# Mutating an antibody Fv against Stanieria ferredoxin

Our target is ferredoxin from Stanieria: MTSIKFVKEDKEIIAANGANLREKALQNGIDIYTLRGKLVNCGGYGQCGTCIVEIVEGMENLSPKTLFEERKLKRKPDSYRLACQTLVNGAISVKTKP

Our starting Fv, numbered sequentially along each chain: VH: QVQLVESGPEMRKPGESLKISCKTSGYTYTDYFIAWVRQLPGKGLQWMGIIYPGEGVIRYHPSVQGHVTMSTDSSLTTAYLQWSSLKASDTGIYYCARLGGPPGPGTDPYSWGQGTLVTVSS VL: DIQLTQSPDSLAVSLGERATINCKSSQSLIDDDTGNNLLAWYQHKSGQPPKLLFFWADFRASGVSDRFSGSGSGTDFTLTIDNLQAEDVALYYCQHVDPDSSNFGQGTKLEIK

Computed backbone of the complex, before any changes:
Amino acid sequence: MTSIKFVKEDKEIIAANGANLREKALQNGIDIYTLRGKLVNCGGYGQCGTCIVEIVEGMENLSPKTLFEERKLKRKPDSYRLACQTLVNGAISVKTKP
Amino acid sequence: QVQLVESGPEMRKPGESLKISCKTSGYTYTDYFIAWVRQLPGKGLQWMGIIYPGEGVIRYHPSVQGHVTMSTDSSLTTAYLQWSSLKASDTGIYYCARLGGPPGPGTDPYSWGQGTLVTVSS
Amino acid sequence: DIQLTQSPDSLAVSLGERATINCKSSQSLIDDDTGNNLLAWYQHKSGQPPKLLFFWADFRASGVSDRFSGSGSGTDFTLTIDNLQAEDVALYYCQHVDPDSSNFGQGTKLEIK
Repeated sequence: MTSIKFVKEDKEIIAANGANLREKALQNGIDIYTLRGKLVNCGGYGQCGTCIVEIVEGMENLSPKTLFEERKLKRKPDSYRLACQTLVNGAISVKTKP
Repeated sequence: QVQLVESGPEMRKPGESLKISCKTSGYTYTDYFIAWVRQLPGKGLQWMGIIYPGEGVIRYHPSVQGHVTMSTDSSLTTAYLQWSSLKASDTGIYYCARLGGPPGPGTDPYSWGQGTLVTVSS
Repeated sequence: DIQLTQSPDSLAVSLGERATINCKSSQSLIDDDTGNNLLAWYQHKSGQPPKLLFFWADFRASGVSDRFSGSGSGTDFTLTIDNLQAEDVALYYCQHVDPDSSNFGQGTKLEIK
């Protein structure tokens, strides 16, 4: 079991190892999309790049970045991930809508 | 199954008021956007605006800002488009559509009403 | 305000051949946050609601035949229909998709030659 802390929402959730970050955020009422992102997102299939989050702590506890993430986030800081592409295997702190 | 059912055809004279509706079912109303799109005689599709019931957001296209009012009633899962004073140039077909939101595997990304014919003439 | 201009306004293409419709925007449609092109393609047949074909310029909507393809980026976009069928006769529109403003192109009428 791992801890996922959403710093803006001041909310911490517990998830199984390998949990999908996007799915856990949505299941717990965490708003990860901007208004534009809500209109144009892909439902988490890793094809749109709209589920951007910043990993504040615990980047080492996440699955490796996918090739899709590397392409979509190439102009963003290394701490940025796509929530739909991110599996959580240890405690992390994450910032939505960075 | 997702459905958007629009109110029936309307005939009006210039200066009269009108409110048309788009009743939705088969999904969580507050998770998705509702757009209004019209087609005027001899013209193409025109975006009128969008409602996001989950956050109470309403955005109008500039061409209709101040002329129409869009609203929603989440308890009835119904979106509305209304005029306080119709013009003959409002004659056309008005579509509502469900857009965006958290689509999942096997869901249609967009769903449309069948359209409401509005005729405004003397 | 972003304007979309389609070309041609109408075209006639023989059954089994390729139809090509272009859409040009007055500004780049690339979303700086995601790199996606915020452009959709629609098919509109008389007596029916519009049907979404593509979003993000080239992402096929559910239920759309693989004879259709979308391409392009930035300001120049193309809808291509291979092996044209009689049921493809319709109006086709591009649209800039954004919650704060959105516009359709003027439409392109596709007919069988």

All the structures and binding outcomes here are computed predictions, with no experiment behind them.

## Light-chain N36E

Carrying light-chain N36E, the binder is predicted to bind less well than the starting design, our first template. Light-chain Asn36, in CDR-L1, hydrogen-bonds to target Lys72 and to the backbone of target Cys48, against which it also packs. Glutamate is longer, charged and unable to donate a hydrogen bond, which may matter, but the mutant has no reliable pose to inspect.

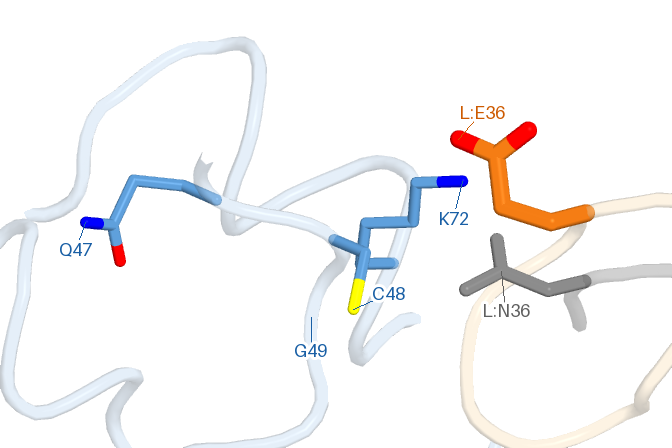
Light-chain N36E near target Cys48 and Lys72, with the old side chain gray, the new one orange and target residues blue. Throughout, dashed lines are the polar contacts of just the one model drawn; the discussion ignores those that don't recur across predictions.

## Heavy-chain Y52E

Predicted affinity falls after heavy-chain Y52E. In CDR-H2, heavy-chain Tyr52 lays its ring against target Leu35 and Lys38. You might expect glutamate to suit the lysine, but it probably makes a poor neighbour for the leucine. That remains an inference, because the modelled complex is uncertain.

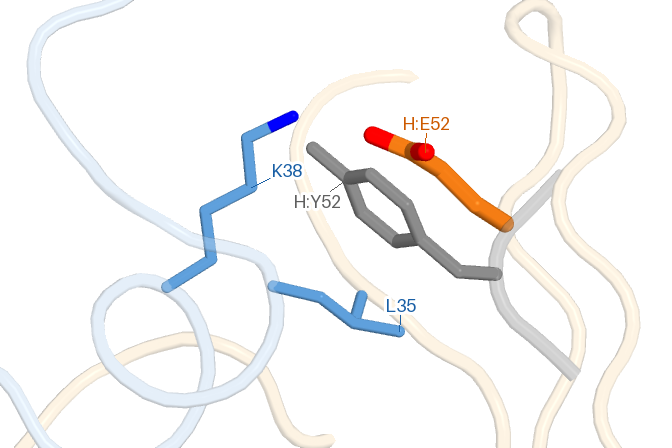
Heavy-chain Y52E beside target Leu35 and Lys38.

## Light-chain D31N

In this binder, light-chain D31N reduces predicted binding. Light-chain Asp31, in CDR-L1, forms a salt bridge with target Arg36. Asparagine has nearly the same shape without the charge, so the charge probably matters, although again we have no trustworthy pose.

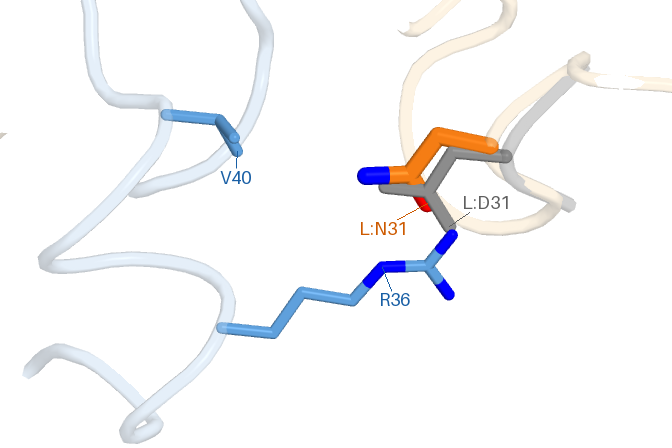
Light-chain D31N with target Arg36 and Val40.

## Light-chain D33Y

Set against the template, light-chain D33Y is predicted to bind far more strongly. The original CDR-L1 aspartate makes a salt bridge with target Lys76. Tyrosine gives that up and packs against target Thr34, Ile52 and Pro98, suggesting that covering this largely nonpolar patch is worth more than the ion pair.

Nearby, the backbone of light-chain Asp32 picks up a hydrogen bond to target Lys76, light-chain Asp31 packs against target Arg36, and light-chain Phe55 reaches target Val40. This design becomes the template.

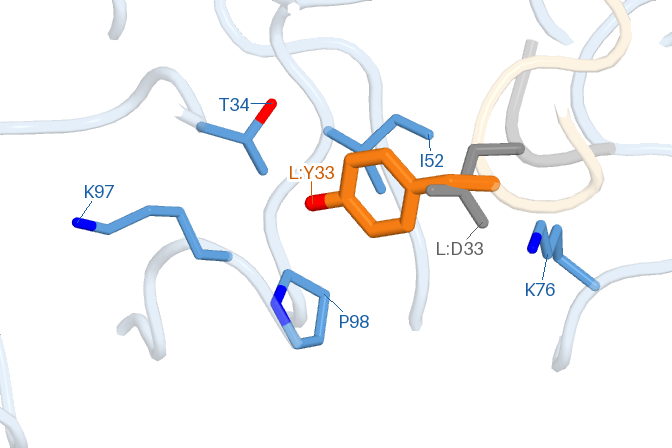
Light-chain D33Y among target Thr34, Ile52, Lys76 and Pro98.

## Light-chain N36L

With light-chain N36L, the binder is expected to hold its target less well. Leucine packs against target Cys48 but cannot make the asparagine's hydrogen bonds to that residue's backbone and to target Lys72. Contacts around target Val40 also rearrange. Nonpolar packing appears to be a poor trade for those bonds.

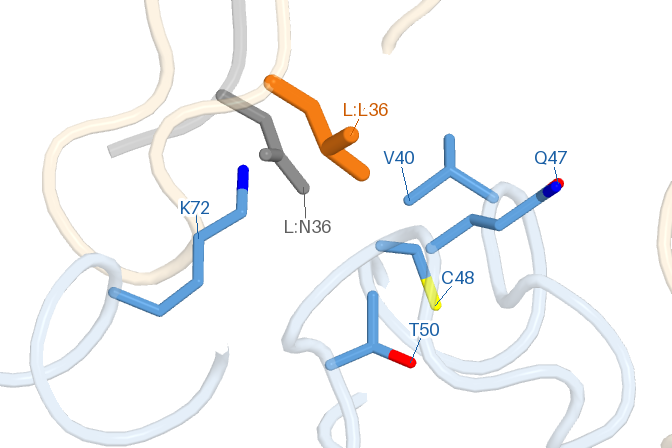
Light-chain N36L with target Val40, Cys48 and Lys72.

## Heavy-chain G106A

Carrying heavy-chain G106A, the binder improves in predicted binding. This CDR-H3 glycine has no lasting contact with the target. Alanine packs against target Val40 and makes a backbone-to-backbone hydrogen bond with target Asn41. Its methyl group plausibly fills a small gap while restricting the loop's flexibility.

The loop's other contacts shift too: heavy-chain Pro102 gains a backbone hydrogen bond to target Arg22, while heavy-chain Pro103 stops packing against target Arg22 and Gly43. We carry G106A forward.

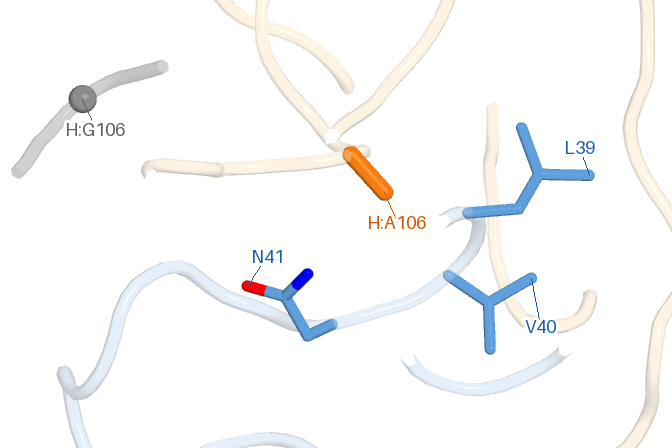
Heavy-chain G106A near target Leu39, Val40 and Asn41, with the old binder overlaid on the new pose.

## Heavy-chain Y29F

Predicted affinity is essentially unchanged after heavy-chain Y29F. Neither tyrosine nor phenylalanine makes steady contact with the target from this CDR-H1 position, so the lost hydroxyl seems to have no role at the interface. The template keeps its tyrosine.

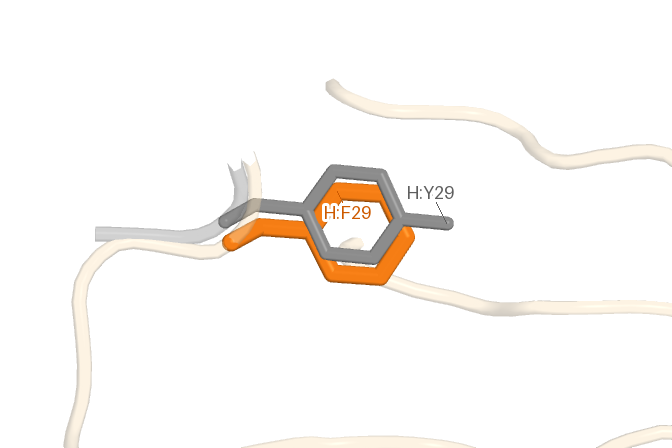
Heavy-chain Y29F, with no target residue close enough to draw.

## Heavy-chain P102F

Here, heavy-chain P102F weakens modelled binding. The CDR-H3 proline packs against target Tyr33 and Lys38, and its backbone hydrogen-bonds to target Arg22. Phenylalanine keeps the packing and adds target Leu26, while the bond to Arg22 passes to heavy-chain Pro103. The contacts alone don't explain the decline; perhaps the loop needs proline's rigidity.

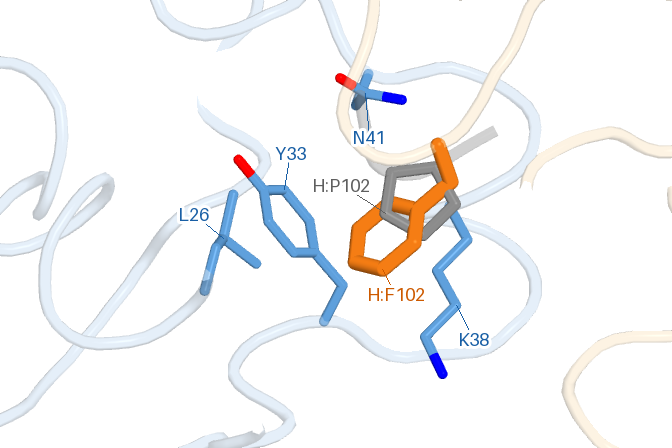
Heavy-chain P102F among target Leu26, Tyr33 and Lys38.

## Light-chain N36R

Compared with the template, light-chain N36R is predicted to bind far more weakly. We lose the compact amide that links target Cys48 and Lys72, and put a long, positive side chain near that lysine. Crowding and repulsion are both plausible, but the pose is too uncertain to tell.

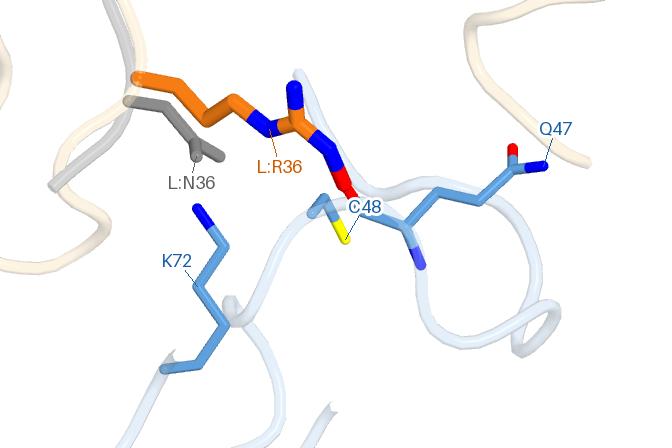
Light-chain N36R near target Gln47, Cys48 and Lys72.

## Heavy-chain P109S

Given heavy-chain P109S, the binder is expected to engage the target more readily. Yet neither proline nor serine keeps contact with the target from this part of CDR-H3. Further along the interface, heavy-chain Pro103 gains a backbone hydrogen bond to target Arg22, and heavy-chain Pro102 leaves target Tyr33.

The benefit is presumably indirect, with serine letting the loop settle differently. P109S joins D33Y and G106A in the template.

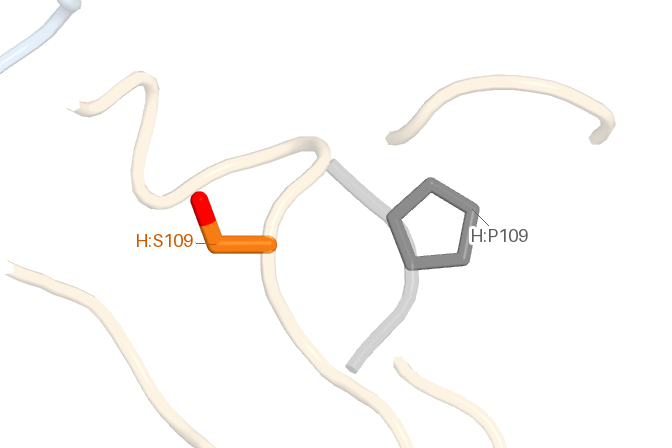
Heavy-chain P109S, with the old binder overlaid on the new pose and no target residue near enough to draw.

## Heavy-chain F33Y

Carrying heavy-chain F33Y, the binder is severely impaired in predicted binding. Heavy-chain Phe33, in CDR-H1, packs against Leu35, Lys38 and Leu39 on a target helix. Tyrosine retains only the lysine, and heavy-chain Pro105 also loses target Tyr45. The added hydroxyl probably fits badly in a snug, nonpolar site.

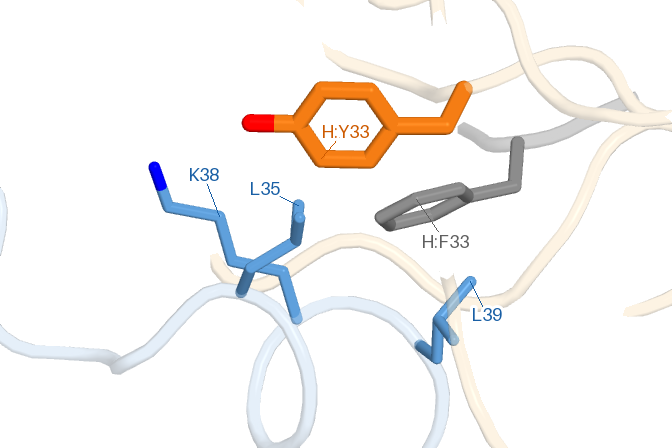
Heavy-chain F33Y facing target Leu35, Lys38 and Leu39.

## Heavy-chain F33W

Predicted affinity drops after heavy-chain F33W. Tryptophan keeps phenylalanine's packing partners, which may be why it costs less than tyrosine. With either substitution, though, heavy-chain Pro103 loses its hydrogen bond to target Arg22. The site seems to be sized for phenylalanine.

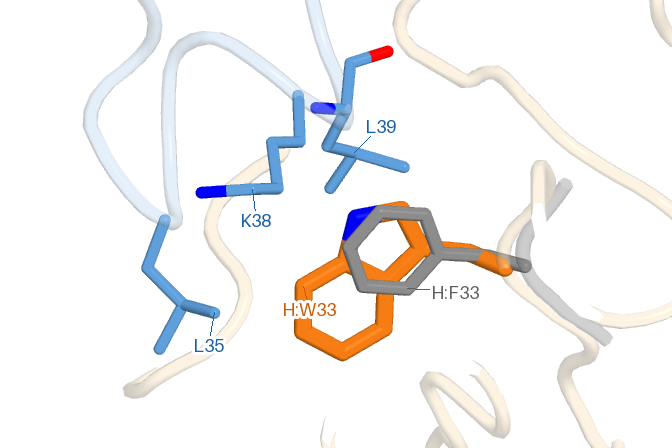
Heavy-chain F33W beside target Leu35, Lys38 and Leu39.

## Light-chain N36F

In this design, light-chain N36F sharply reduces predicted binding. The ring packs against target Gln47, Cys48 and Lys72, but the asparagine's hydrogen bonds are gone, as is a backbone bond from light-chain Tyr33 to target Lys76. Acidic, basic, aliphatic and aromatic replacements have now all lost ground, suggesting that both the amide and its small size matter.

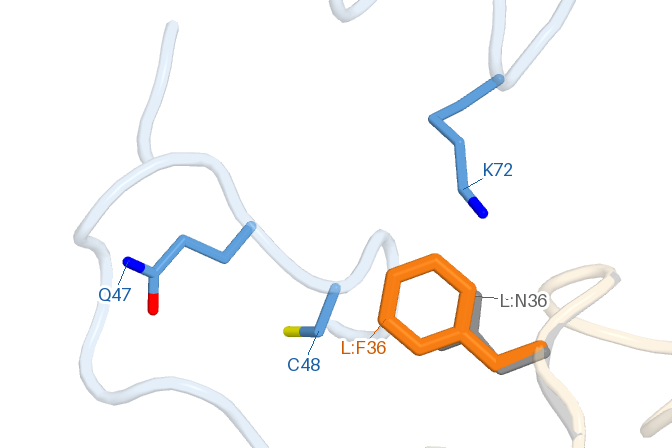
Light-chain N36F against target Gln47, Cys48 and Lys72.

## Light-chain L38V

Next to the template, light-chain L38V comes out far weaker in predicted binding. Light-chain Leu38, in CDR-L1, packs against target Arg36, whereas the shorter valine only grazes target Arg36 and Val40. Arginine has a hydrocarbon stem as well as a charged tip, and leucine probably has the reach to support it.

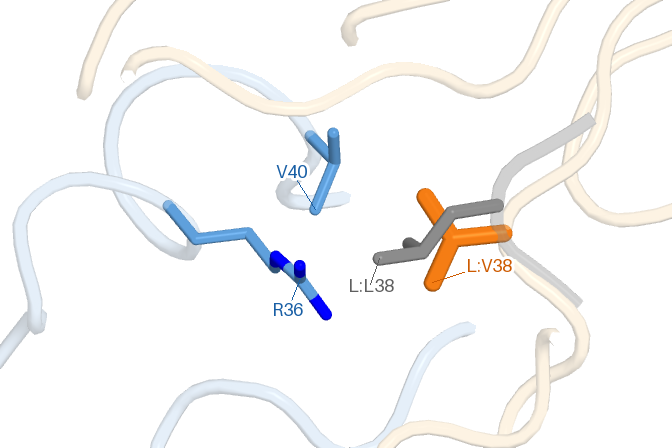
Light-chain L38V near target Arg36 and Val40.

## Light-chain L38A

With light-chain L38A, the binder is expected to bind much less readily. Alanine hardly reaches target Arg36. Light-chain Val97 and Asp98 make new contacts with that arginine, but Val97 loses target Leu39, and light-chain Trp56 loses its hydrogen bond to the target Val40 backbone. As with valine, shortening the leucine seems to leave a gap that its neighbours cannot make good.

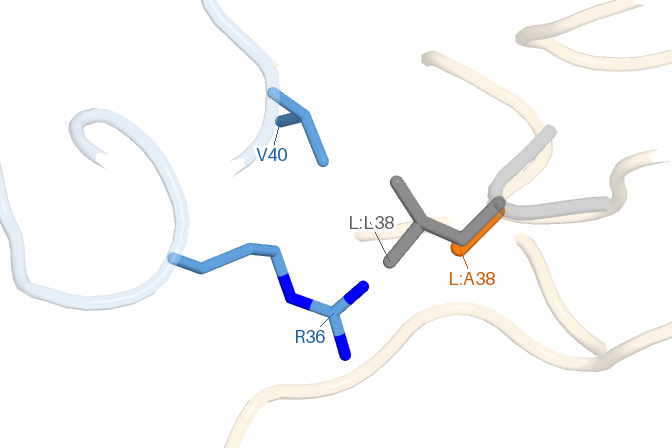
Light-chain L38A with target Arg36 and Val40.

## Heavy-chain P105Y

Carrying heavy-chain P105Y, the binder loses predicted binding strength. This CDR-H3 proline rests against target Cys42 and Tyr45. Tyrosine keeps those contacts and adds packing and a hydrogen bond with target Gln47, though heavy-chain Pro103 lets go of target Arg22. The local contacts look favorable, so the cost may lie in the loop's shape.

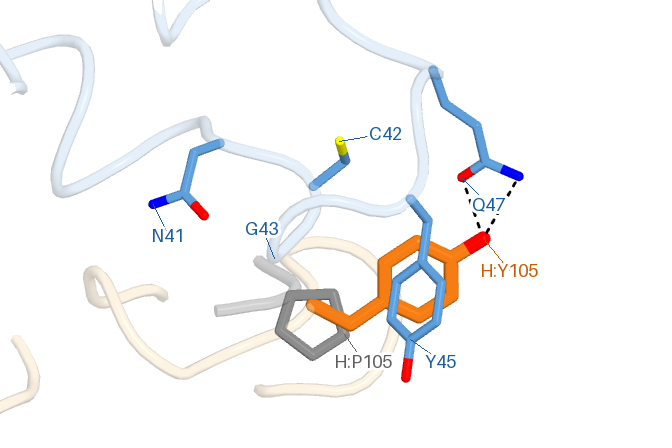
Heavy-chain P105Y among target Cys42, Tyr45 and Gln47.

## Heavy-chain G101S

Predicted affinity falls steeply after heavy-chain G101S. In CDR-H3, glycine and serine make the same backbone hydrogen bonds to target Lys38 and Asn41. Elsewhere, the bonds from heavy-chain Pro103 to target Arg22 and from light-chain Tyr33 to target Lys76 disappear. The position's own contacts don't account for so large a drop, but it may require backbone angles or tight spacing that suit glycine.

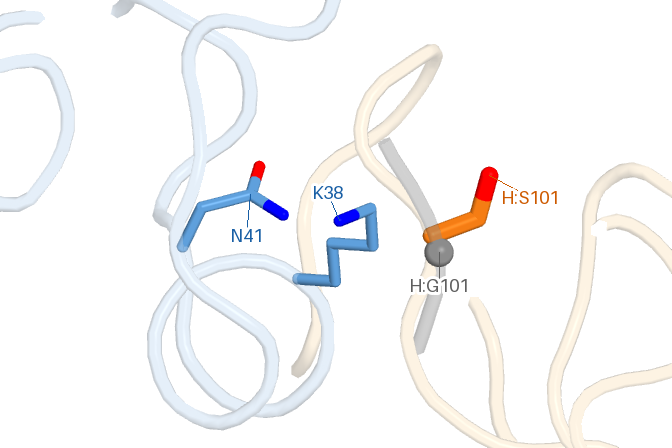
Heavy-chain G101S beside target Lys38 and Asn41.

## Heavy-chain G104F

In this binder, heavy-chain G104F lowers predicted binding. The CDR-H3 glycine merely brushes target Arg22, Asn41 and Gly43, and phenylalanine only brushes the latter pair. Light-chain Asp31 also stops packing against target Arg36. We seem to sacrifice glycine's freedom for a ring that finds nowhere to settle.

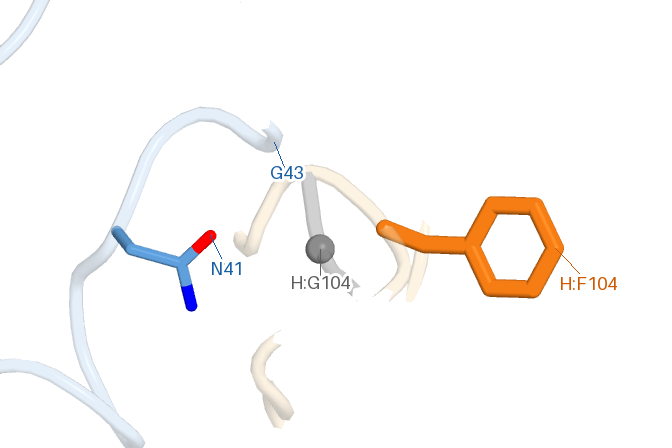
Heavy-chain G104F near target Asn41 and Gly43.

## What this ferredoxin wants from a binder

The best design combines light-chain D33Y with heavy-chain G106A and P109S. It is predicted to bind far better than the start, with a confidently modelled interface.

Here is its sequence: VH: QVQLVESGPEMRKPGESLKISCKTSGYTYTDYFIAWVRQLPGKGLQWMGIIYPGEGVIRYHPSVQGHVTMSTDSSLTTAYLQWSSLKASDTGIYYCARLGGPPGPATDSYSWGQGTLVTVSS VL: DIQLTQSPDSLAVSLGERATINCKSSQSLIDDYTGNNLLAWYQHKSGQPPKLLFFWADFRASGVSDRFSGSGSGTDFTLTIDNLQAEDVALYYCQHVDPDSSNFGQGTKLEIK

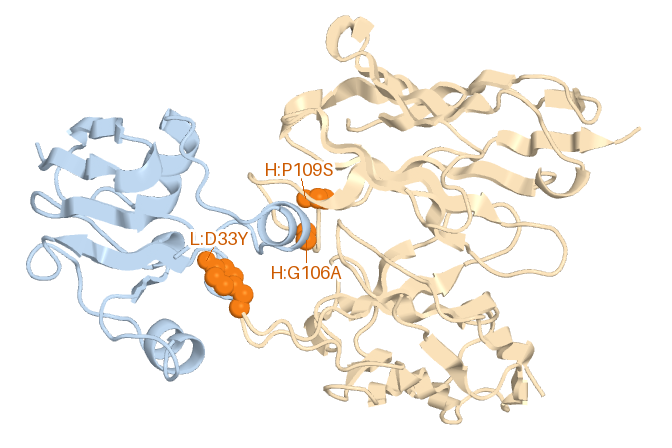
The final complex, with the target pale blue, the binder pale orange and the side chains that differ from the start as orange spheres.

The predictions favor a close, nonpolar fit around target Leu35, Lys38 and Leu39, supplied by heavy-chain Phe33 and Tyr52 with help from light-chain Pro99. Target Arg36 is best met with both charge and packing: light-chain Asp31 for the salt bridge, joined by the untested Asp98, and the full length of light-chain Leu38.

Elsewhere in CDR-L1, they favor an aromatic ring at light-chain position 33, against target Thr34 and Ile52, and asparagine at position 36, bonding to target Cys48 and Lys72. In heavy-chain CDR-H3, they favor glycines at 101 and 104, prolines at 102 and 105, alanine at 106 against target Val40, and serine at 109.

They disfavor enlarging heavy-chain Phe33, making heavy-chain Tyr52 acidic, neutralizing light-chain Asp31, shortening light-chain Leu38 or replacing light-chain Asn36. They also discourage bulky rings in the middle of CDR-H3, where even added contacts come with weaker predicted binding.